Researcher: The target is an aldolase from Alphaproteobacteria: MADTFKEKGKGEEQKYNLSQELLFKANSRRNKLLGLWLSEQHFGLQGAAAQEYANELVMIDLDAPGIENVIEKIMLDVEKRACKLSEQLLREKIAELQKVAENQVKNEE

The starting nanobody, numbered sequentially like the target, is: QVQLQESGGGLVQAGGSLRLSCAASGSIFSNTIMGWYRQAPGKQRELVAVIMTSSTLYADSVKGRFTISRDNAKNTVYLQMDSLRPEDTAVYYCNALGFSNSIEQYWGQGTQVTVSS

The two are predicted to dock like this:
Amino acid sequence: MADTFKEKGKGEEQKYNLSQELLFKANSRRNKLLGLWLSEQHFGLQGAAAQEYANELVMIDLDAPGIENVIEKIMLDVEKRACKLSEQLLREKIAELQKVAENQVKNEE
Amino acid sequence: QVQLQESGGGLVQAGGSLRLSCAASGSIFSNTIMGWYRQAPGKQRELVAVIMTSSTLYADSVKGRFTISRDNAKNTVYLQMDSLRPEDTAVYYCNALGFSNSIEQYWGQGTQVTVSS
Repeated sequence: MADTFKEKGKGEEQKYNLSQELLFKANSRRNKLLGLWLSEQHFGLQGAAAQEYANELVMIDLDAPGIENVIEKIMLDVEKRACKLSEQLLREKIAELQKVAENQVKNEE
Repeated sequence: QVQLQESGGGLVQAGGSLRLSCAASGSIFSNTIMGWYRQAPGKQRELVAVIMTSSTLYADSVKGRFTISRDNAKNTVYLQMDSLRPEDTAVYYCNALGFSNSIEQYWGQGTQVTVSS
């Protein structure tokens, strides 16, 4: 009974740690894809500038996990650049890219 | 693949300074985000500081006391830690996040920093 507790606890900790790593990779990939899409489709950024913007979105999510900080950053950039991108459309794209990113990370394993 | 080697940890009095180094070897990717995380006993690993090309980000608890920098020629990241406090005591881990065809995350083995009163 005691060994069963230890074995179950270890299994749950390993499963938890693995799912957290996959979530981190998927969220980072999603933010990278999102930044590249914004750069090309709305901001007119290309090459190194597009890569730098995308990486900035990844970096913001490292400090305070949660998509709301990323959305806040993007909506300020949209306003600054006078782009026609609604928050609703942004959220729909984020949901789409989340699925893409999760699939990509899963296949990299 | 990136291999990370930390150095510079040790024992220091409160108010003192330490400089951590992390040398990355192996394949080097442009647009890598590198940085430092720390883990105190019984606590979860937390971000300390990260750096990319020219941007930096610090945890609130270390702003103004710690400075991250990067020497791209040596592929080395430094963490200058000033005005150290006992609550800074932790194992400090170097981290690299690369964005090639996949997302790759690498961790060093960690270096102990102990700040005595």

Modeller: Every structure and outcome here is a computed prediction, not a laboratory measurement.

Researcher: Binder N31's backbone hydrogen-bonds to target N55, and binder S102 grazes target E108. Is N31V with S102K likely to harm binding?

Modeller: Yes, likely very harmful. No reliable pose emerges, and neither swap can be blamed individually.

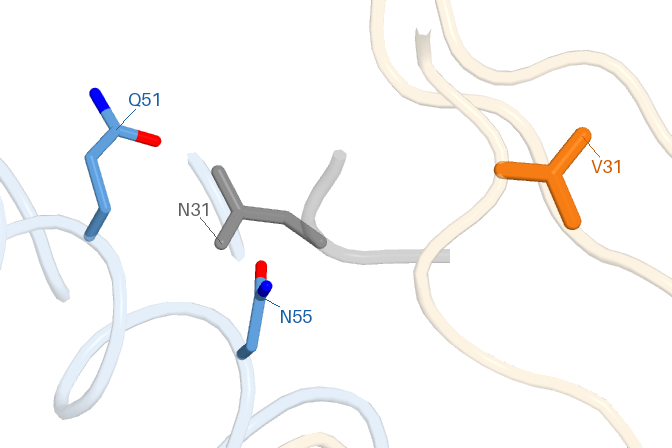
N31V overlaid on the earlier pose, with the old side chain gray, the new orange, and target Q51 and N55 blue. In every panel, a dashed line is a polar contact in that particular model; the text goes by what most predictions agree on, which may be fewer bonds.

Researcher: In CDR3, F99 rests against target K32 and V58. What happens to binding with F99L?

Modeller: It probably improves, making this mutant the incumbent. Leucine keeps V58, reaches target N55 and hydrogen-bonds to K32 through its backbone. Binder N101's backbone also bonds to target R29. A smaller hydrophobic side chain may let the loop settle closer.

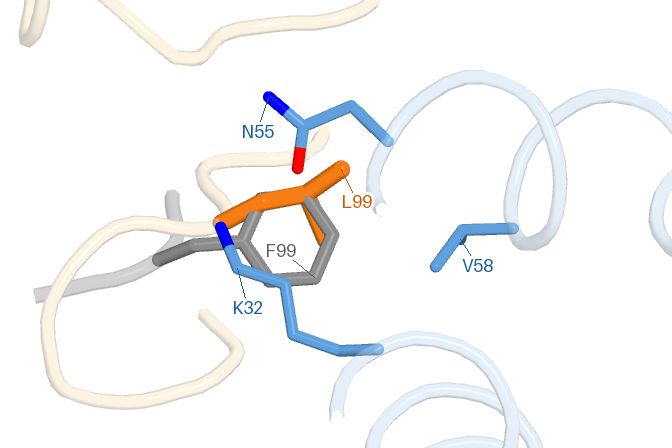
F99L with target K32, N55 and V58.

Researcher: After L99Y replaces that leucine beside target K32, N55 and V58, how well does the nanobody bind?

Modeller: Probably far less well, with no dependable pose. Tyrosine's ring and hydroxyl may be awkward to accommodate here.

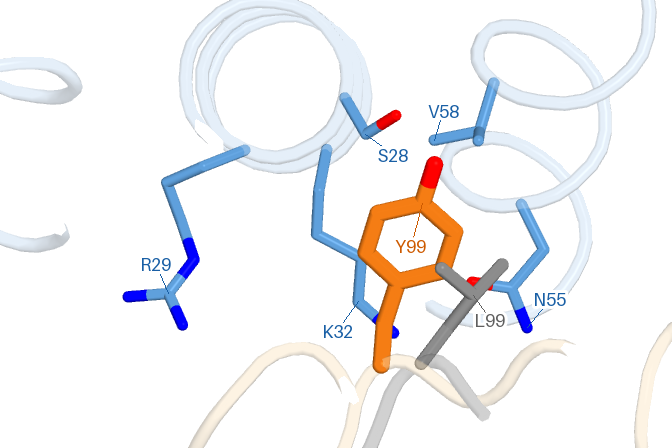
L99Y overlaid on the earlier pose, near target K32, N55 and V58.

Researcher: Binder N31 hydrogen-bonds to target N55, while binder A59 brushes target D63. How does binding shift with N31D and A59G?

Modeller: It isn't predicted to shift appreciably, so the incumbent stays. Aspartate only skims target K32 and N55, and glycine still brushes D63. The lost hydrogen bond seems dispensable.

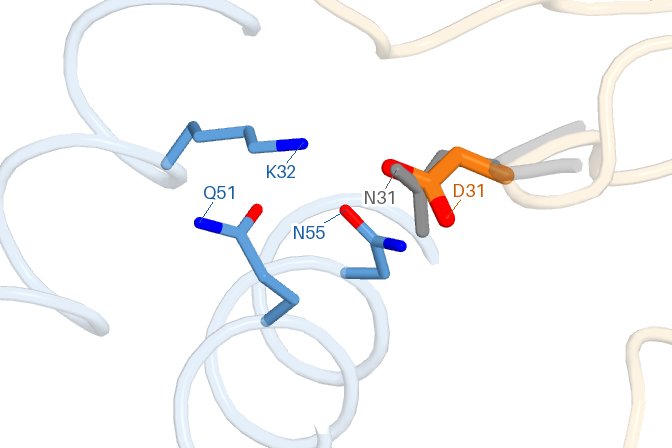
N31D with target K32, Q51 and N55.

Researcher: Besides N31's bond to target N55, binder I33 lies against target M59 and L62, and binder L57 against M59 and D63. Up, down or flat for N31Q, I33T and L57W together?

Modeller: Sharply down in the prediction, with no trustworthy pose. Polar threonine or bulky tryptophan could disturb the packing around M59, but the swaps aren't separable.

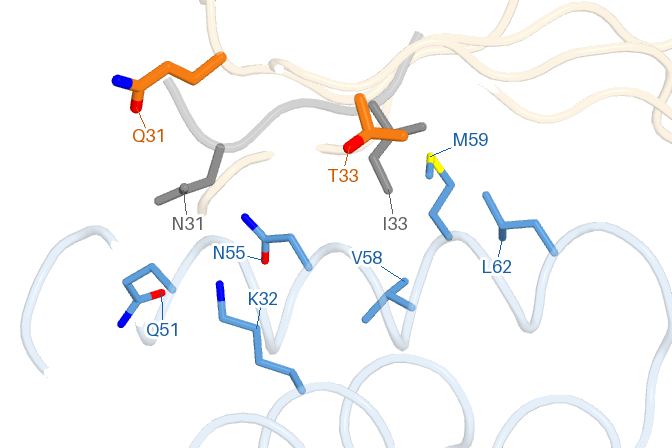
I33T and N31Q overlaid on the earlier pose, near target N55, M59 and L62.

Researcher: Consider S54R, at a CDR2 serine with no lasting target contact. Does it raise, lower or preserve binding?

Modeller: It probably preserves it, and isn't kept. Arginine just grazes target E52, so an opposite charge nearby is apparently not enough.

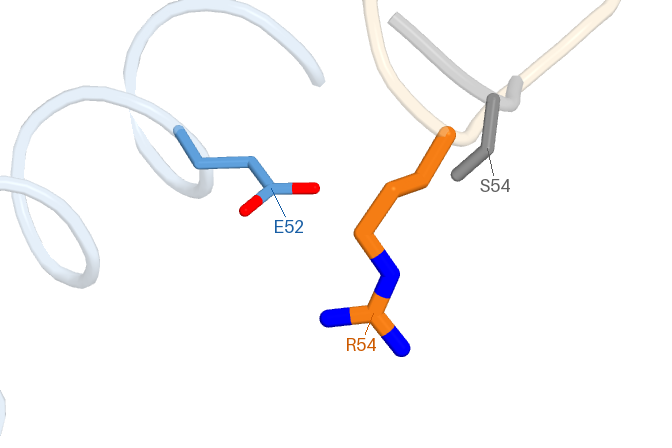
S54R with target E52.

Researcher: Binder M52 leans on target N55 and E56, and S102 skims target R29 and E108. Is M52P with S102D likely to be harmful?

Modeller: Yes, likely severely, and no convincing pose remains. Proline may distort CDR2, or aspartate may repel E108.

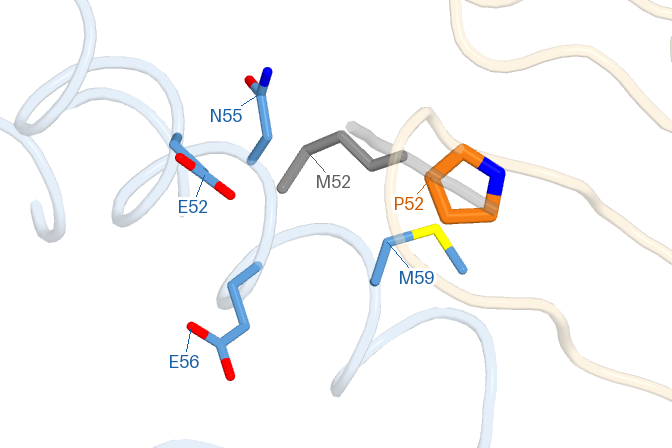
M52P with target E52, N55, E56 and M59.

Researcher: What happens to binding if those same residues, M52 by target N55 and E56 and S102 by R29 and E108, change through M52G and S102R?

Modeller: It probably improves, and this becomes the incumbent. Glycine hardly reaches target M59, but arginine lies against E108. Binder S55 gains a hydrogen bond to target E56, and binder I33 trades target L62 for N55. Removing bulk may let CDR2 approach, and arginine suits an acidic neighbour, though either swap could be responsible.

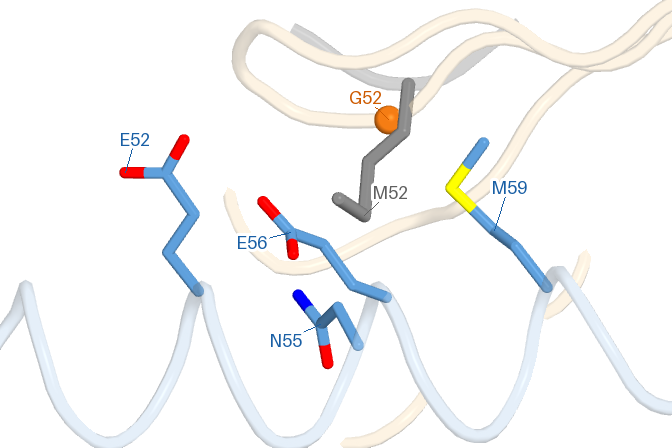
M52G with target E52, N55, E56 and M59.

Researcher: Now binder G52 grazes target M59, binder L57 contacts target M59, I60 and D63, and binder N101's backbone bonds to target R29. After G52A, L57R and N101D, how well does it bind?

Modeller: Probably better, so all three carry forward. Alanine nestles against target N55 and M59, and aspartate retains the backbone bond. Arginine keeps leucine's contacts and adds a salt bridge to D63, plausibly because its long stem can pack while its tip pairs with the acid. The credit can't be divided from this mutant alone.

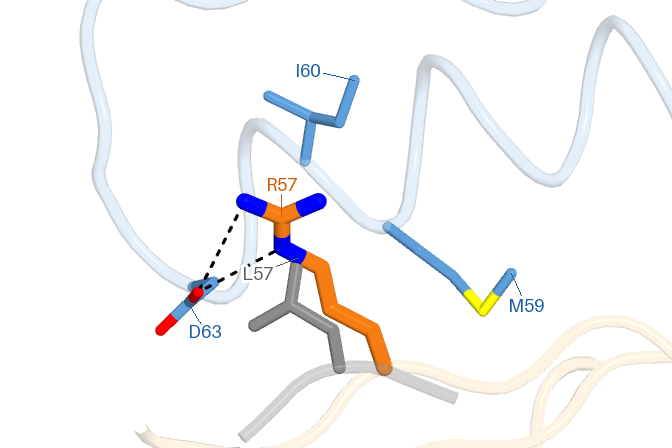
L57R with target M59, I60 and D63.

Researcher: Binder S55 sits against target E52 and E56, hydrogen-bonding to both. How does binding shift with S55R?

Modeller: Downward, by the prediction. Arginine forms salt bridges with both glutamates and touches target M59, but approaches positively charged target K73. Binder I33 and A52 lose target N55, and S54 loses its backbone bond to E52. Serine's snug fit seems worth more than the charge pairs.

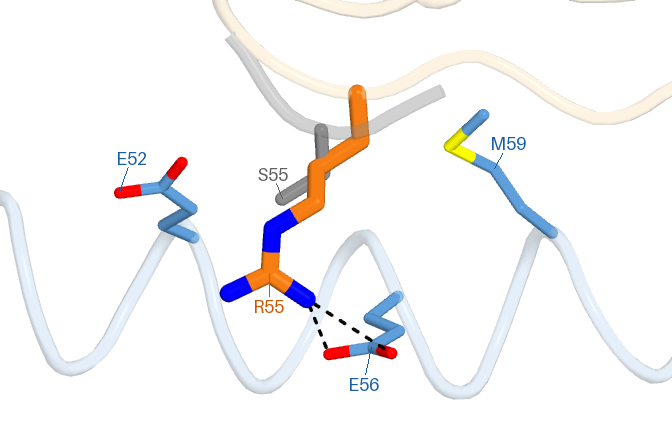
S55R with target E52, E56 and M59.

Researcher: Binder L99 touches target V58 and bonds through its backbone to K32. Up, down or flat for L99P?

Modeller: Down, as modelled. Proline makes no lasting contact, and binder S100 and R102 lose their bonds to target K32 and E108, despite a new salt bridge from binder E104 to target K25. Proline's rigid backbone probably reshapes the loop.

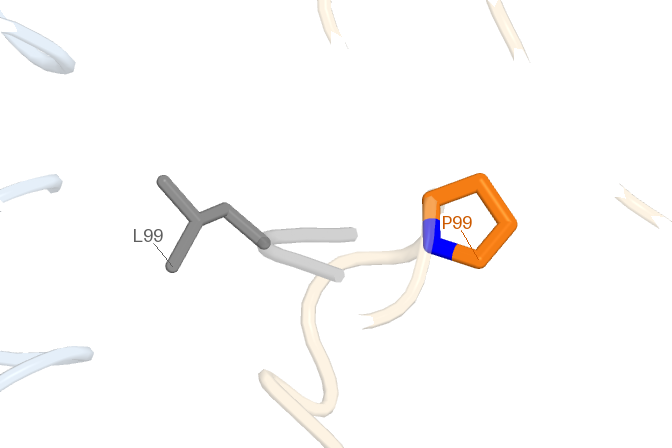
L99P, with the old binder overlaid on the new pose and no target residue near enough to draw.

Researcher: Consider S55R with R102D. The serine bonds to target E52 and E56, and R102 lies along target E108, bonding to its backbone. Does this raise, lower or preserve binding?

Modeller: It is expected to lower it greatly. Binder R55 pairs only with E56, and D102 puts a negative charge against E108. The drop exceeds that for S55R alone, suggesting that repulsion adds a cost.

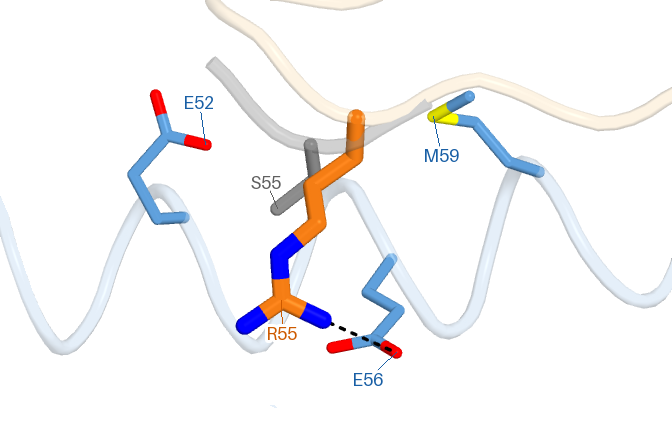
S55R with target E52, E56 and M59.

Researcher: Binder V50 touches target M59, and L99 engages target K32 and V58. Is V50L with L99Y likely to be harmful?

Modeller: Yes, likely harmful. L50 adds target L62, but binder L47 loses it. Tyrosine rests on K32 and V58, yet the backbone bonds from binder positions 99 to 101 disappear. That fits the ring displacing CDR3, though V50L may contribute.

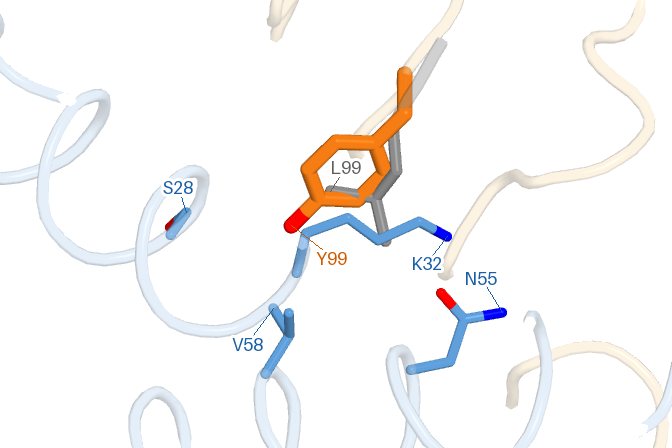
L99Y with target S28, K32, N55 and V58.

Researcher: Binder A52 fits against target N55 and M59, and S100's backbone bonds to target K32. What happens with A52G and S100D?

Modeller: Binding probably deteriorates. Aspartate keeps the backbone bond, but glycine only brushes target E52 and M59, and binder S55 stops packing against E52. The missing methyl group is the likelier cause.

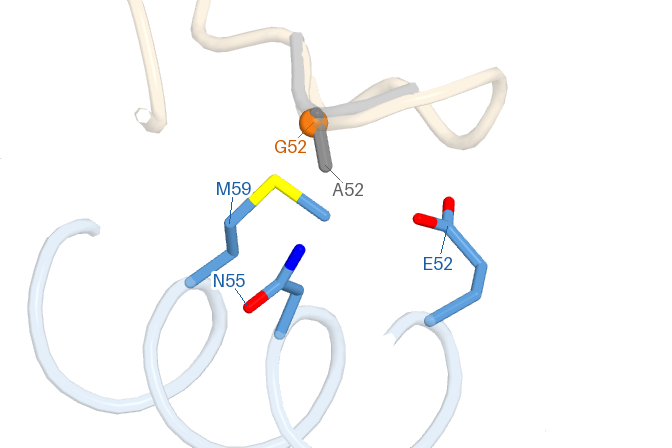
A52G with target E52, N55 and M59.

Researcher: Binder I51 makes only glancing contact with target M59. After I51V, how well does it bind?

Modeller: Probably about as well, and the incumbent stands. Valine grazes M59 too, so this side chain seems peripheral.

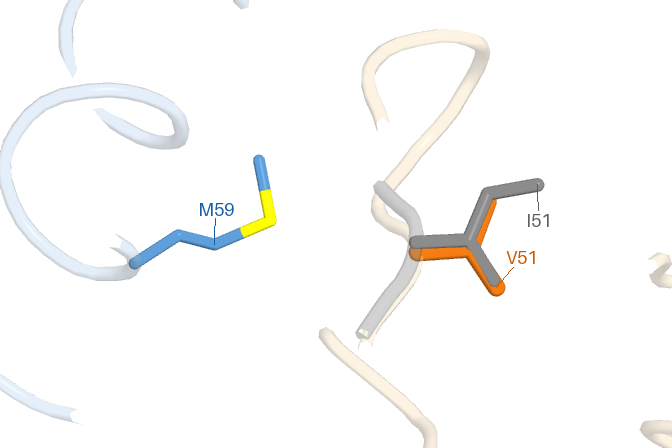
I51V with target M59.

Researcher: How does binding shift with A52G alone, removing the methyl that meets target N55 and M59?

Modeller: Steeply downward in the model. Glycine scarcely touches M59, while binder S54 and S55 lose contacts with target E52. This isolates alanine's value: it probably fills a small gap and steadies CDR2. The contacts don't explain why the drop was milder alongside S100D.

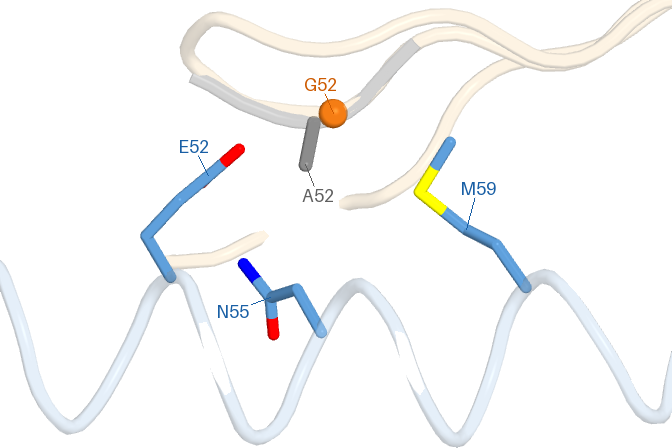
A52G with target E52, N55 and M59.

Researcher: Binder N31 now touches target Q51, binder I33 covers target N55, V58 and M59, and binder T56 skims M59. Up, down or flat for N31T, I33A and T56S?

Modeller: Predicted far down. None of the new residues holds a contact, and binder T53 loses its bonds to target E52. I suspect the loss of isoleucine's hydrophobic bulk, but it isn't isolated.

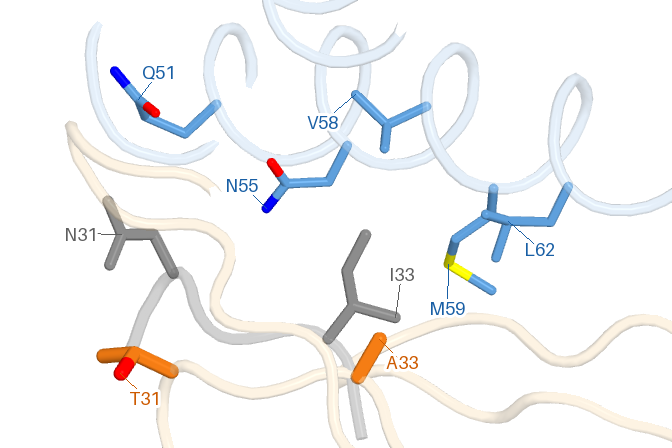
I33A and N31T with target Q51, N55, V58 and M59.

Researcher: Consider V50I with R57F. Valine touches target M59, while arginine spans target M59 and I60 and pairs with D63. Does this raise, lower or preserve binding?

Modeller: It likely lowers it. Isoleucine adds target L62, but phenylalanine touches only D63, without a salt bridge, and binder A52 loses M59. Extra hydrophobic bulk apparently fails to replace arginine's reach and charge, though both swaps may matter.

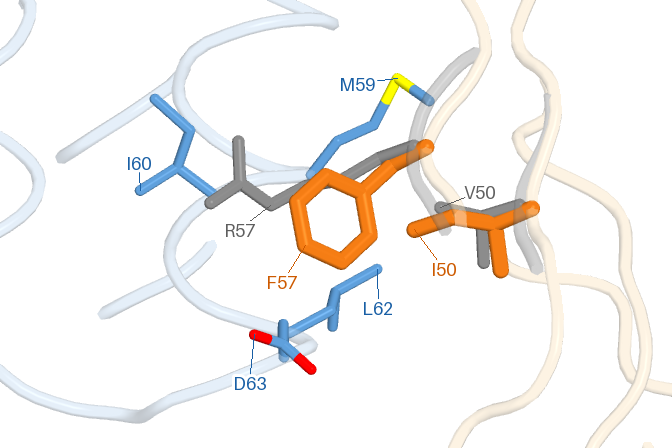
R57F and V50I with target M59, I60, L62 and D63.

Researcher: Which design comes out best, and what does this target want?

Modeller: The incumbent carrying M52A, L57R, F99L, N101D and S102R, predicted to bind far better than the start, with a confidently modelled interface: QVQLQESGGGLVQAGGSLRLSCAASGSIFSNTIMGWYRQAPGKQRELVAVIATSSTRYADSVKGRFTISRDNAKNTVYLQMDSLRPEDTAVYYCNALGLSDRIEQYWGQGTQVTVSS

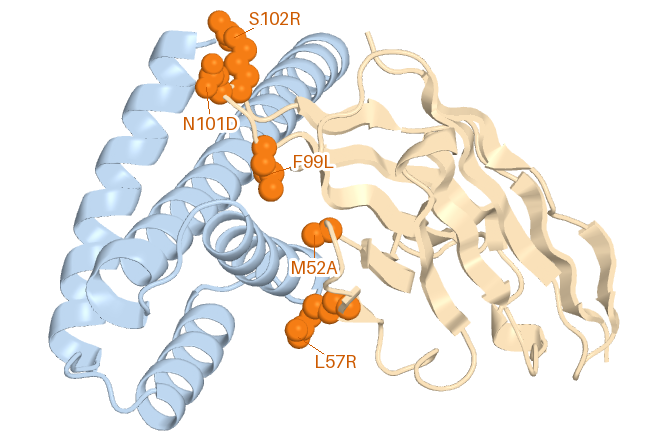
The final complex, with the target pale blue, the binder pale orange and the changed side chains as orange spheres.

Modeller: The predictions favor modest hydrophobic side chains against the target's helical V58, M59 and L62 patch: binder I33, L47, V50 and L99, with alanine rather than glycine at 52. Binder L97 and Q105 cover target F24, and I103 lies across target K25, S28 and R29.

Around that core, they favor small hydroxyl residues at binder 53 to 55 for bonding to target E52 and E56, and arginines at binder 57 and 102 facing target D63 and E108. Binder 99 to 101 should keep their backbone bonds to target K32 and R29.

They argue against tyrosine or proline at binder 99 and arginine at 55 and, less firmly because those swaps came in groups, against shrinking 33, aromatics at 57 or an acid at 102. A new salt bridge appears to pay only when the surrounding fit survives.